# Designing an antibody Fv against ribosomal protein mL53

Our target is large ribosomal subunit protein mL53 from Onygenales: MSIPLHTITSLRTTFSPFSPFSKSCRLFISLLQNPSTANPASPTHINIDITQLPRGSKQLPEMTVGFKGGKELRLEVGRLRMGFKDVVEEVGRIGRLLAKEESLKGDGQRGNTGSS

Our starting Fv, numbered sequentially along each chain: VH: QVQLTESGPGLVAPSQSLSITCTVSGFSFTAGESHWVRQPPGKGLEWLVVISKTDEKGYNSALKSRLSISKDNSKSQVFLKMNSLQTDDTAMYYCARGWSMDYWGQGTTLTVSS VL: DIELTQSPATLSVTPGDSVSLSCRASQSDESVLHWYQQKSHESPRLLIKYDFVRESGIPSRFSGSGSGTDFTLSINSVETEDFGMYFCQQEDFNSWTFGGGTKLEIK

Here is the predicted structure of the unmutated complex.
Amino acid sequence: MSIPLHTITSLRTTFSPFSPFSKSCRLFISLLQNPSTANPASPTHINIDITQLPRGSKQLPEMTVGFKGGKELRLEVGRLRMGFKDVVEEVGRIGRLLAKEESLKGDGQRGNTGSS
Amino acid sequence: QVQLTESGPGLVAPSQSLSITCTVSGFSFTAGESHWVRQPPGKGLEWLVVISKTDEKGYNSALKSRLSISKDNSKSQVFLKMNSLQTDDTAMYYCARGWSMDYWGQGTTLTVSS
Amino acid sequence: DIELTQSPATLSVTPGDSVSLSCRASQSDESVLHWYQQKSHESPRLLIKYDFVRESGIPSRFSGSGSGTDFTLSINSVETEDFGMYFCQQEDFNSWTFGGGTKLEIK
């Protein structure tokens, strides 16, 4: 199961490091980060904005994933009790849909670009 | 390259305290958490403690009363202190960093012996 | 608290064999599993993260699978550099638990 990272442009996330569902936020950040996505000059760059809350905060963890084309997916991981696998499934579903739409629109015009 | 280097005393007597420093250098896109993990000779890995970017901390519950962790961001250093050492605290001590412990130091050996 | 049981404790193989290493958790709590390799006199090295995602730079002969309480690290066509210790590690609320390890050794 994979997420087409090239369809993601941004992540905004808010969590306390040790809250019950902060793990899904932390692991998702780790999934998105690699040398290519961390490089602002890369076409696969993902802008990641992290707000860490104090341990006693009553605010529940959440994240917003931005995709190419301006679509956003807001995941209230604390309120909905989403584990990491739930997050990957939801983000992956939208990413794969957008990757399919991109392929259908541009495939014949750009030759073999190898976009994944 | 991200590089982690541990430094510590090597040999200490029982009942004394351990202080170990982890120095972080190189490019880092992993602004994740810092961990300490130990490995007794011939045995497995045991997680000890974590510190977050915002100084929130988590501890192995069996060892919490003897552990403390702190950091100095201006020097890119993370510190482990462990009190009341006993011979079974003899181990290799590693620092590890990242949202999924992506980067590990080479470790520093602690021997606790009279 | 989650306990991780790795089996077998030791696995003796010839280079070229394909092998599977097992990790069983005592319970399945909103957590994920990672796999580490540790060669003699070296630090642990992350191989597989989030149950099945290969870390950058890890050869494709390594793969992770499984879910719930049963997880497997597979090595297709073992190479001589693969001999050493393999640890699974599971994260739970404020807890980072390592398994006891599987030793992969030359037969």
């Amino acid at each position: 199961m994979s997420i087409p990272l090239h369809t993601i442009t941004s992540l905004r996330t808010t969590f306390s490091p040790f809250s019950p569902f902060s793990k899904s936020c932390r692991l998702f950040i780790s999934l998105l980060q690699n040398p290519s996505t961390a490089n602002p000059a890369s076409p696969t760059h993902i802008n990641i904005d992290i707000t860490q809350l104090p341990r006693g905060s009553k605010q529940l963890p959440e994240m917003t994933v931005g995709f190419k084309g301006g679509k956003e997916l807001r995941l209230e991981v604390g309120r909905l009790r989403m584990g990491f696998k739930d997050v990957v499934e939801e983000v992956g579903r939208i990413g794969r849909l957008l990757a399919k739409e991109e392929s259908l629109k541009g495939d014949g015009q750009r030759g073999n670009t190898g976009s994944s | 390259q991200v590089q982690l280097t541990e430094s510590g005393p090597g040999l200490v007597a029982p009942s004394q305290s351990l202080s170990i420093t982890c120095t972080v250098s190189g490019f880092s896109f992993t602004a994740g958490e810092s961990h300490w993990v130990r490995q007794p000779p011939g045995k497995g890995l045991e997680w000890l403690v974590v510190i977050s970017k915002t100084d929130e901390k988590g501890y192995n519950s069996a060892l919490k009363s003897r552990l403390s962790i702190s950091k100095d961001n201006s020097k890119s250093q993370v510190f482990l202190k462990m009190n009341s050492l006993q011979t079974d605290d003899t181990a290799m001590y590693y620092c590890a960093r990242g949202w999924s412990m992506d980067y590990w130091g080479q470790g520093t050996t602690l021997t606790v012996s009279s | 608290d989650i306990e991780l049981t790795q089996s077998p404790a030791t696995l003796s193989v010839t280079p070229g064999d394909s092998v599977s290493l097992s990790c069983r958790a005592s319970q399945s709590d909103e957590s994920v599993l990672h796999w580490y390799q540790q060669k003699s006199h070296e630090s642990p090295r992350l191989l597989i993260k989030y149950d099945f995602v290969r870390e950058s730079g890890i050869p494709s002969r390594f793969s992770g699978s499984g879910s719930g309480t049963d997880f497997t690290l597979s090595i297709n066509s073992v190479e001589t550099e693969d001999f050493g210790m393999y640890f699974c590690q599971q994260e739970d609320f404020n807890s980072w638990t390592f398994g006891g390890g599987t030793k992969l050794e030359i037969k």

All structures and binding effects here come from computation, not measurement.

## Heavy-chain S100Q + light-chain F93Q

We begin with S100, which hydrogen-bonds to target S30, and F93, which rests on target P20. The variant shows poorer predicted binding. Neither glutamine can be placed reliably, so the cause stays open.

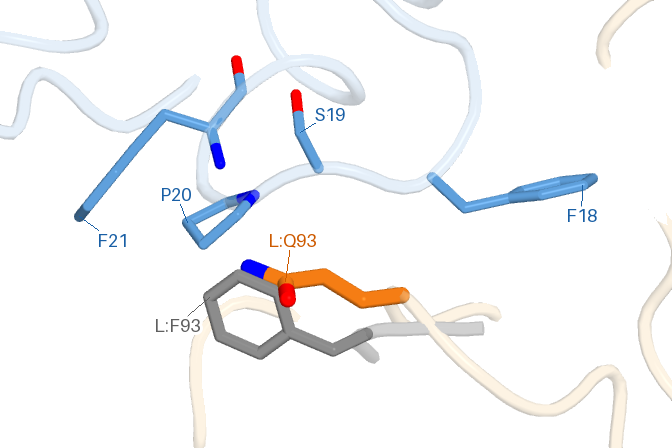
Light-chain F93Q near target F18 and P20, with the old side chain gray, the new orange and the target blue. Here and below, any dashes link polar atoms that lie close in one sampled model; the description keeps to bonds found in a majority of the models.

## Heavy-chain F29Y + light-chain F52T

F29 lies against target Q33, N34 and A38, and F52 against target M1. The variant is predicted to associate about as readily as the starting design, which we keep. Neither replacement holds a steady contact, suggesting the old contacts contribute little.

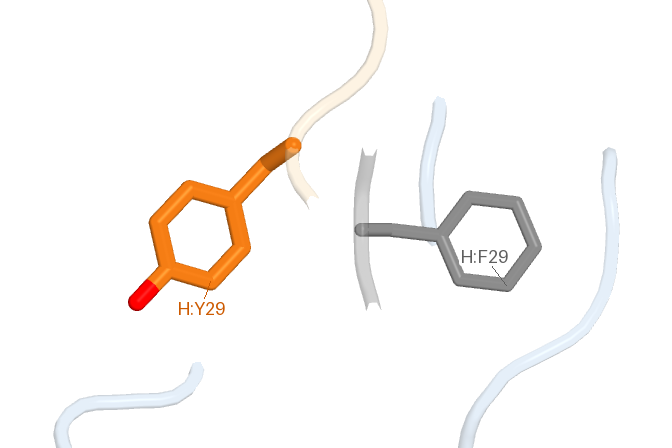
Heavy-chain F29Y, with the old binder laid onto the new pose.

## Heavy-chain E33V + E56D

E33 forms a salt bridge with target R26. E56 forms another with target R55, bonds to its backbone and touches target P17 and F18.

We'd expect stronger binding here, and both mutations carry forward. V33 meets target P17, while D56 keeps the backbone bond and fits against target F18, P54 and R55. Both salt bridges go, so close fit along these loops may matter more than charge pairing.

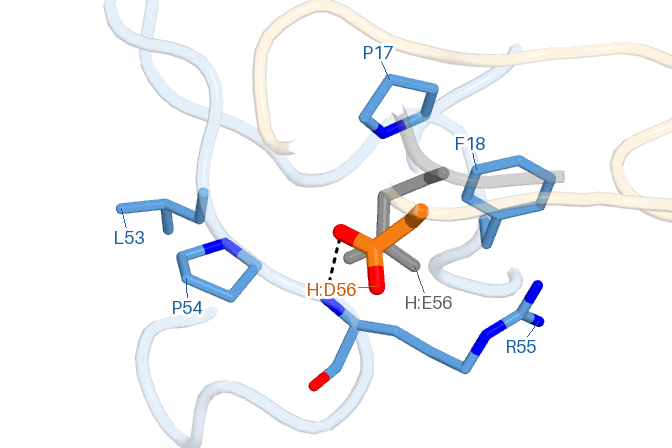
Heavy-chain E56D beside target F18, P54 and R55.

## Heavy-chain G58N + light-chain N94G

G58 grazes target F18 and R55, while N94 has no steady partner. This candidate shows better predicted binding and becomes the best design so far. N58 grazes the same residues, and G94 brushes target F18. Such faint contacts don't explain the gain.

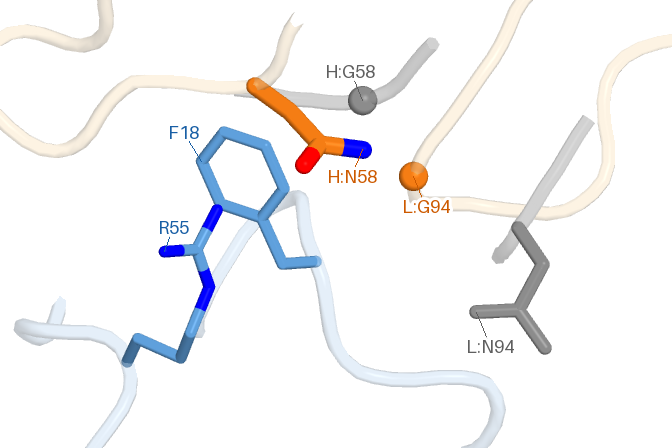
Heavy-chain G58N and light-chain N94G near target F18 and R55.

## Heavy-chain S52K + light-chain V53I

S52 sits lightly by target P17, F18 and Q52, and V53 by target L27 and S30. The variant should associate far less readily in the model, so we drop it. The pose changes: I53 meets target L31, F84 and V88, and K52 finds no partner. Perhaps a long, charged lysine cannot fit where serine does.

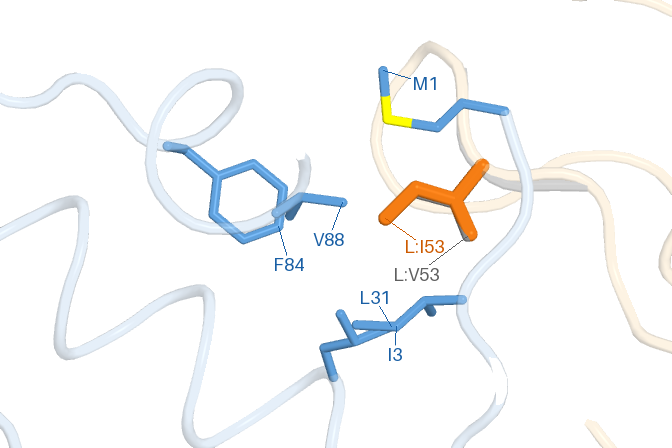
Light-chain V53I near target L31, F84 and V88, with the old binder laid onto the new pose.

## Heavy-chain W99F + light-chain S31L + V32E

W99, in CDR-H3, nestles among target F15, P17, R26, I50 and Q52. S31 skims target K23, and V32 leans on it.

We'd expect this candidate to bind more strongly than the best design so far, and we keep all three mutations. F99 retains the same partners with a smaller ring, and L31 still only skims. E32 stays against target K23 and adds a salt bridge to target R26, plausibly suiting this basic helix. Heavy-chain N58 also gains a hydrogen bond to target R55.

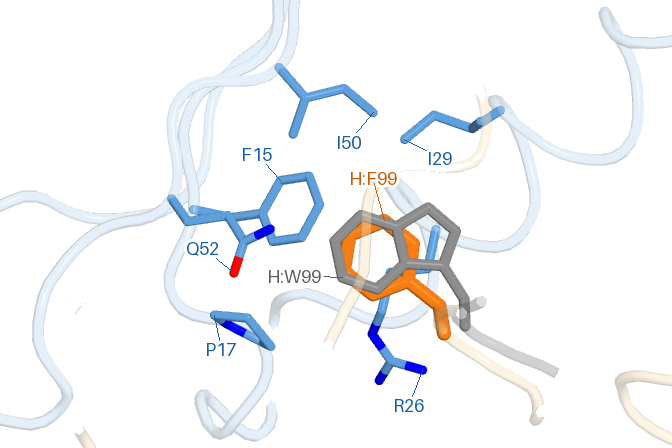
Heavy-chain W99F among target F15, P17, R26, I50 and Q52.

## Heavy-chain K53A + light-chain V53M + F93G

K53 contacts target Q52, V53 just reaches target L27, and F93 covers target S19 and P20. The variant shows better predicted binding, and we build on it.

Heavy-chain A53 and T30 now make backbone hydrogen bonds to target Q52. M53 spreads over target L27, S30 and F84, with light-chain F52 joining it at F84, while G93 merely brushes target F18. Alanine may let its loop approach the target's strand, and flexible methionine probably suits the largely nonpolar helical patch.

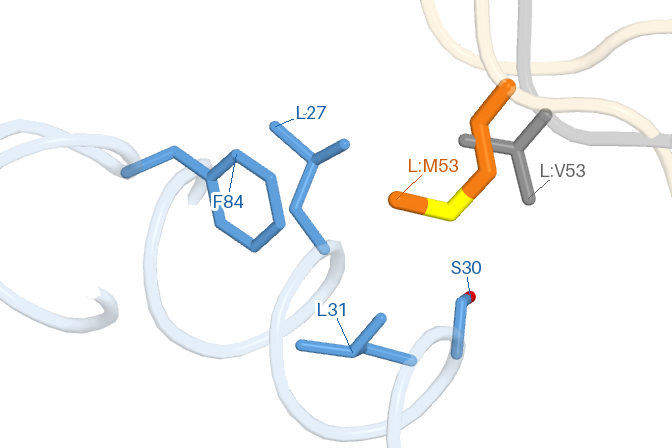
Light-chain V53M by target L27, S30 and F84.

## Heavy-chain V33N + light-chain E32D

V33 rests on target P17, while E32 touches target K23 and pairs with R26. This variant is predicted to associate about as readily as the best design so far, so we leave it aside. N33 keeps the proline contact, and D32 bridges to both basic residues. Heavy-chain G32 loses its bond to target Q52, possibly offsetting that addition.

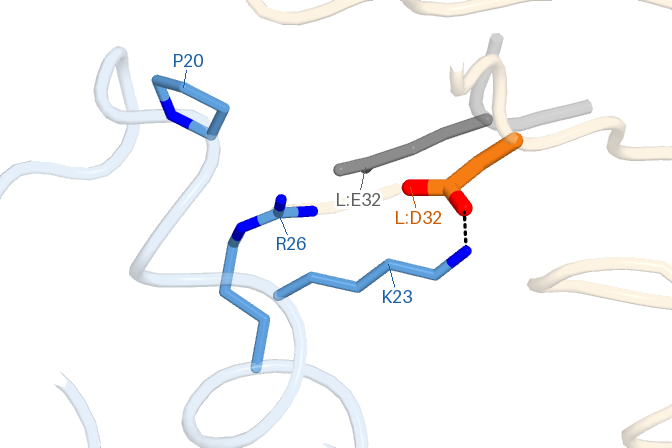
Light-chain E32D near target K23 and R26.

## Heavy-chain S52N + light-chain D51N

S52 now lies against target F18, and D51 grazes target K23. We'd expect binding on par with the best design so far, which stands. N52 touches both P17 and F18 on the target, while N51 has no steady contact. Asparagine apparently fits, and the aspartate's charge seems dispensable.

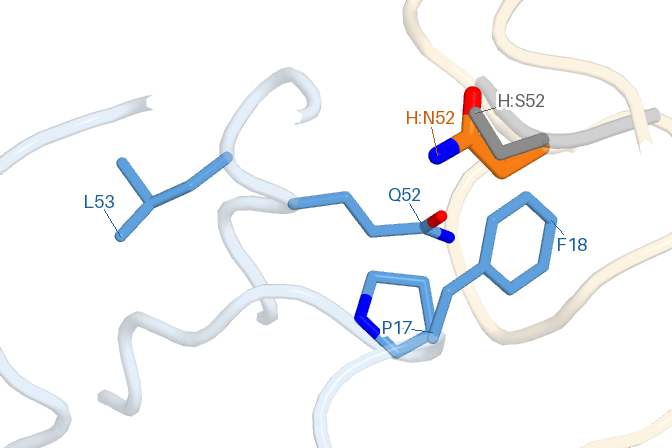
Heavy-chain S52N beside target P17 and F18.

## Heavy-chain A31L + N58D

A31 skims target Q52, and N58 hydrogen-bonds to target R55. The variant shows essentially unchanged predicted binding and isn't kept. L31 reaches target Q33 and I50, and D58 makes a salt bridge with the arginine. Either an amide or an acid seems an adequate partner there.

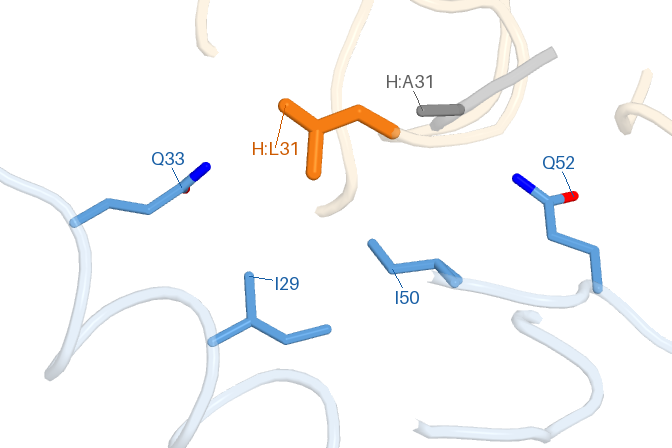
Heavy-chain A31L near target Q33 and I50.

## Heavy-chain G32N + light-chain G94K

G32 bonds through its backbone to target Q52, and G94 brushes target F18. The modelled variant associates about as readily as the best design so far, and we move on without it. N32 keeps the bond, and K94 has no steady partner. Heavy-chain A31 replaces T30 in bonding to target Q52, suggesting a roughly even exchange.

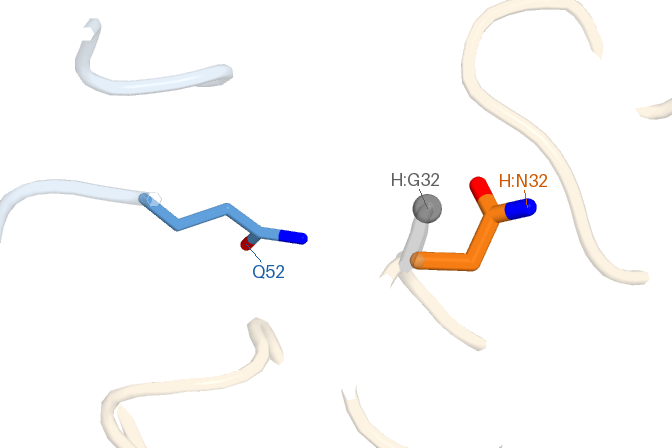
Heavy-chain G32N beside target Q52.

## Heavy-chain A31T + G32E + S52T

At target Q52, A31 makes a glancing contact and G32 its backbone bond, while S52 touches target F18. We'd expect weaker binding, so we discard this candidate.

T31 gains a backbone bond to target Q52, but E32 and heavy-chain T30 lose theirs. T52 stays on target F18, yet heavy-chain V33 and V50 slip off target P17 and F18. The bulkier residues may unsettle these loops.

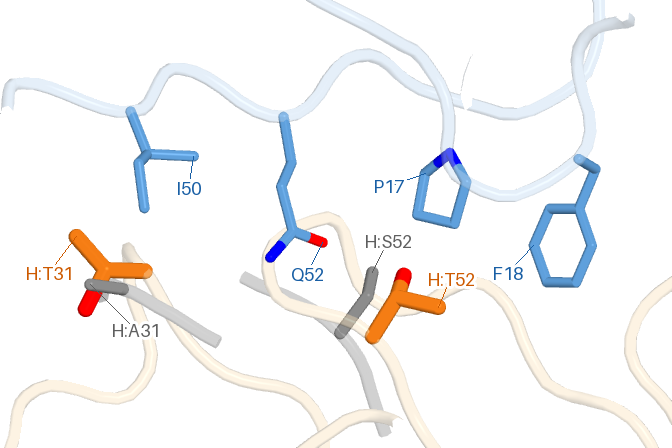
Heavy-chain S52T and A31T near target P17, F18 and Q52.

## Heavy-chain V50L + light-chain D51A

V50 sits against target F18, and D51 lightly touches target K23. The variant shows poorer predicted binding and is dropped. L50 keeps its contact and A51 has none, but heavy-chain T30, G32 and A53 all lose their bonds to target Q52. Since light-chain D51N was tolerated, the longer leucine is the likelier cause, perhaps by shifting the heavy chain.

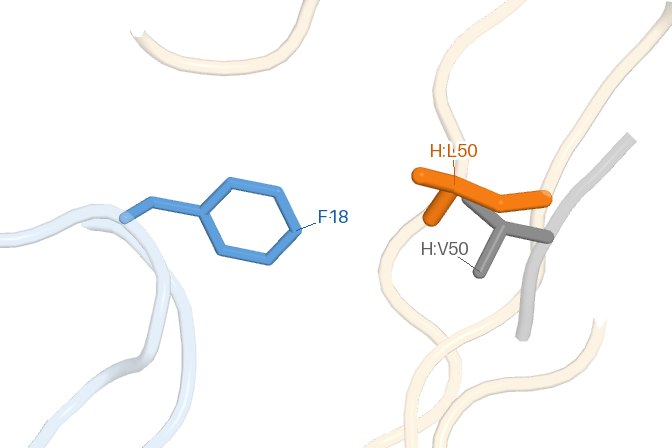
Heavy-chain V50L beside target F18.

## Heavy-chain F29Y + A31T + G32E

F29 by now has no steady partner, A31 skims target Q52, and G32 bonds to it. This variant is predicted to associate less readily, so the best design so far stays.

Y29 grazes target Q33 and I48, T31 holds no contact, and E32 keeps the backbone bond. The cost may lie elsewhere: heavy-chain T30 lets go of target Q52, heavy-chain F99 leaves target I50, and light-chain K49 loses its bond to target S30.

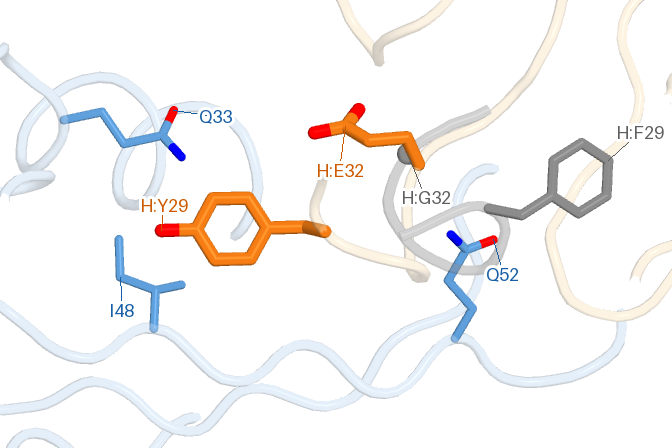
Heavy-chain F29Y and G32E near target Q33, I48 and Q52, with the old binder laid onto the new pose.

## Heavy-chain G32E + light-chain G93S

Again we start from G32's bond to target Q52, with G93 brushing target F18. We'd expect weaker binding than the best design so far, and we keep neither mutation.

E32 loses the bond, though heavy-chain A31 gains one, and S93 grazes target F18 and P20. Heavy-chain F99 again leaves target I50, and light-chain F52 leaves target F84. Every candidate with G32E fares worse, which implicates that glutamate, although it never appears alone.

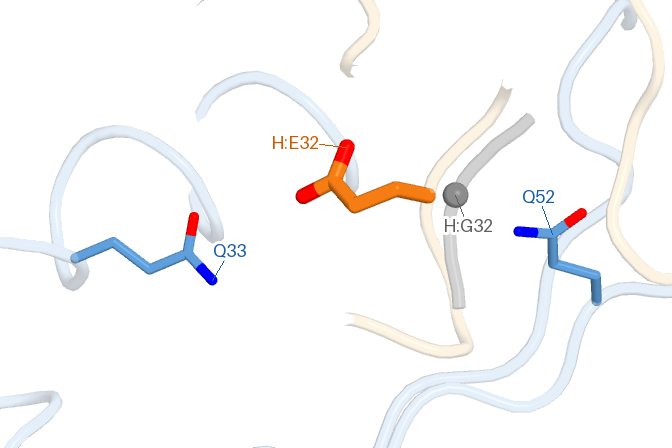
Heavy-chain G32E near target Q33 and Q52.

## Heavy-chain S52N + D56Y + light-chain L31H

S52 touches target F18, and L31 skims target K23. D56 fits against target F18, P54 and R55, bonding to the arginine's backbone.

The variant shows much poorer predicted binding and is set aside. The model gives no trustworthy placement for the new residues. S52N was tolerated earlier and L31 is peripheral, so we suspect the bulky tyrosine.

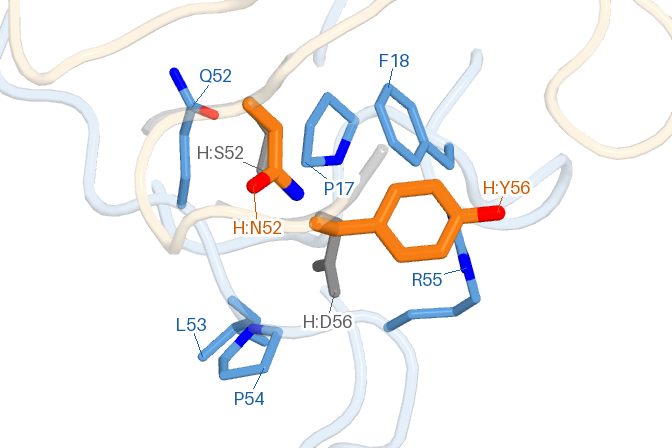
Heavy-chain D56Y and S52N near target F18, P54 and R55, with the variant laid onto the earlier design's pose.

## Heavy-chain N58K + F99N

N58 hydrogen-bonds to target R55, and F99 sits among target F15, P17, R26, I50 and Q52. This variant is predicted to associate far less readily, and we drop it.

K58 touches target F18 but brings positive charge close to target R55. N99 bonds to the backbone of target P17 and touches R26, abandoning the ring's other partners. Charge repulsion and lost hydrophobic contact could both contribute.

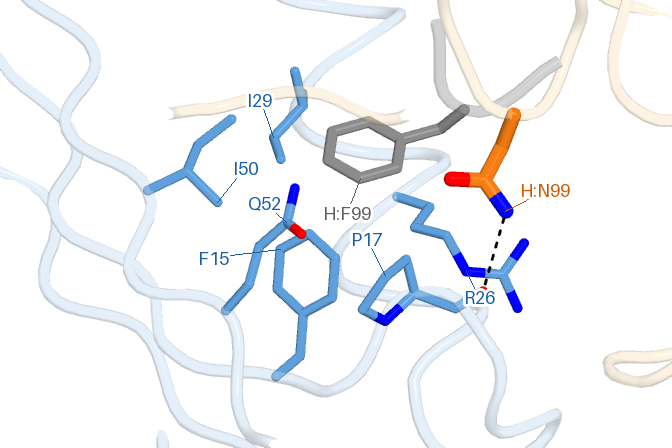
Heavy-chain F99N among target F15, P17, R26 and I50.

## The resulting design and what the target wants

The best design overall carries heavy-chain E33V + K53A + E56D + G58N + W99F and light-chain S31L + V32E + V53M + F93G + N94G. It is predicted to bind far better than the start, with a confidently modelled interface.

Its sequence is: VH: QVQLTESGPGLVAPSQSLSITCTVSGFSFTAGVSHWVRQPPGKGLEWLVVISATDDKNYNSALKSRLSISKDNSKSQVFLKMNSLQTDDTAMYYCARGFSMDYWGQGTTLTVSS VL: DIELTQSPATLSVTPGDSVSLSCRASQSDELELHWYQQKSHESPRLLIKYDFMRESGIPSRFSGSGSGTDFTLSINSVETEDFGMYFCQQEDGGSWTFGGGTKLEIK

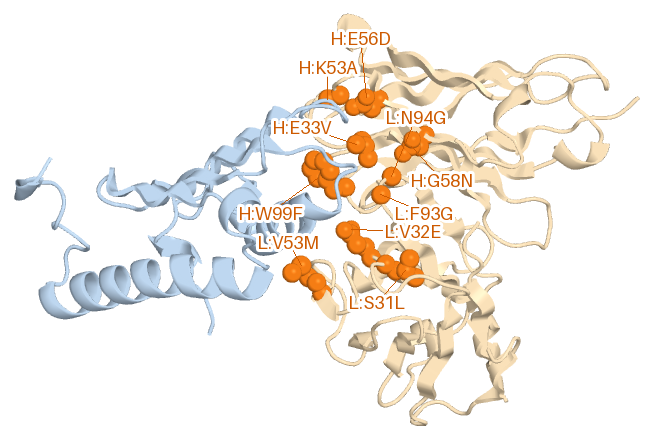
The whole final complex, with the target pale blue, the binder pale orange and side chains that differ from the start as orange spheres.

Because mutations arrive in groups, our advice on each position is an inference. The predictions favor an aromatic ring at heavy-chain 99, against target F15, P17, R26 and I50. They favor compact residues at heavy-chain 32 and 53, whose backbones join that of T30 in bonding to target Q52. Around target F18, P54 and R55, they favor valine at heavy-chain 50, serine or asparagine at 52, aspartate at 56, and asparagine or aspartate at 58.

On the target's helices, the predictions favor an acid at light-chain 32, facing K23 and R26, and methionine at light-chain 53, over L27 and F84.

They argue against lysine at heavy-chain 52 or 58, glutamate at heavy-chain 32, added bulk at heavy-chain 50 or 56, and a small polar residue at heavy-chain 99. Extra salt bridges or peripheral contacts need not improve predicted binding, so preserving the close fit around target F18 and Q52 comes first.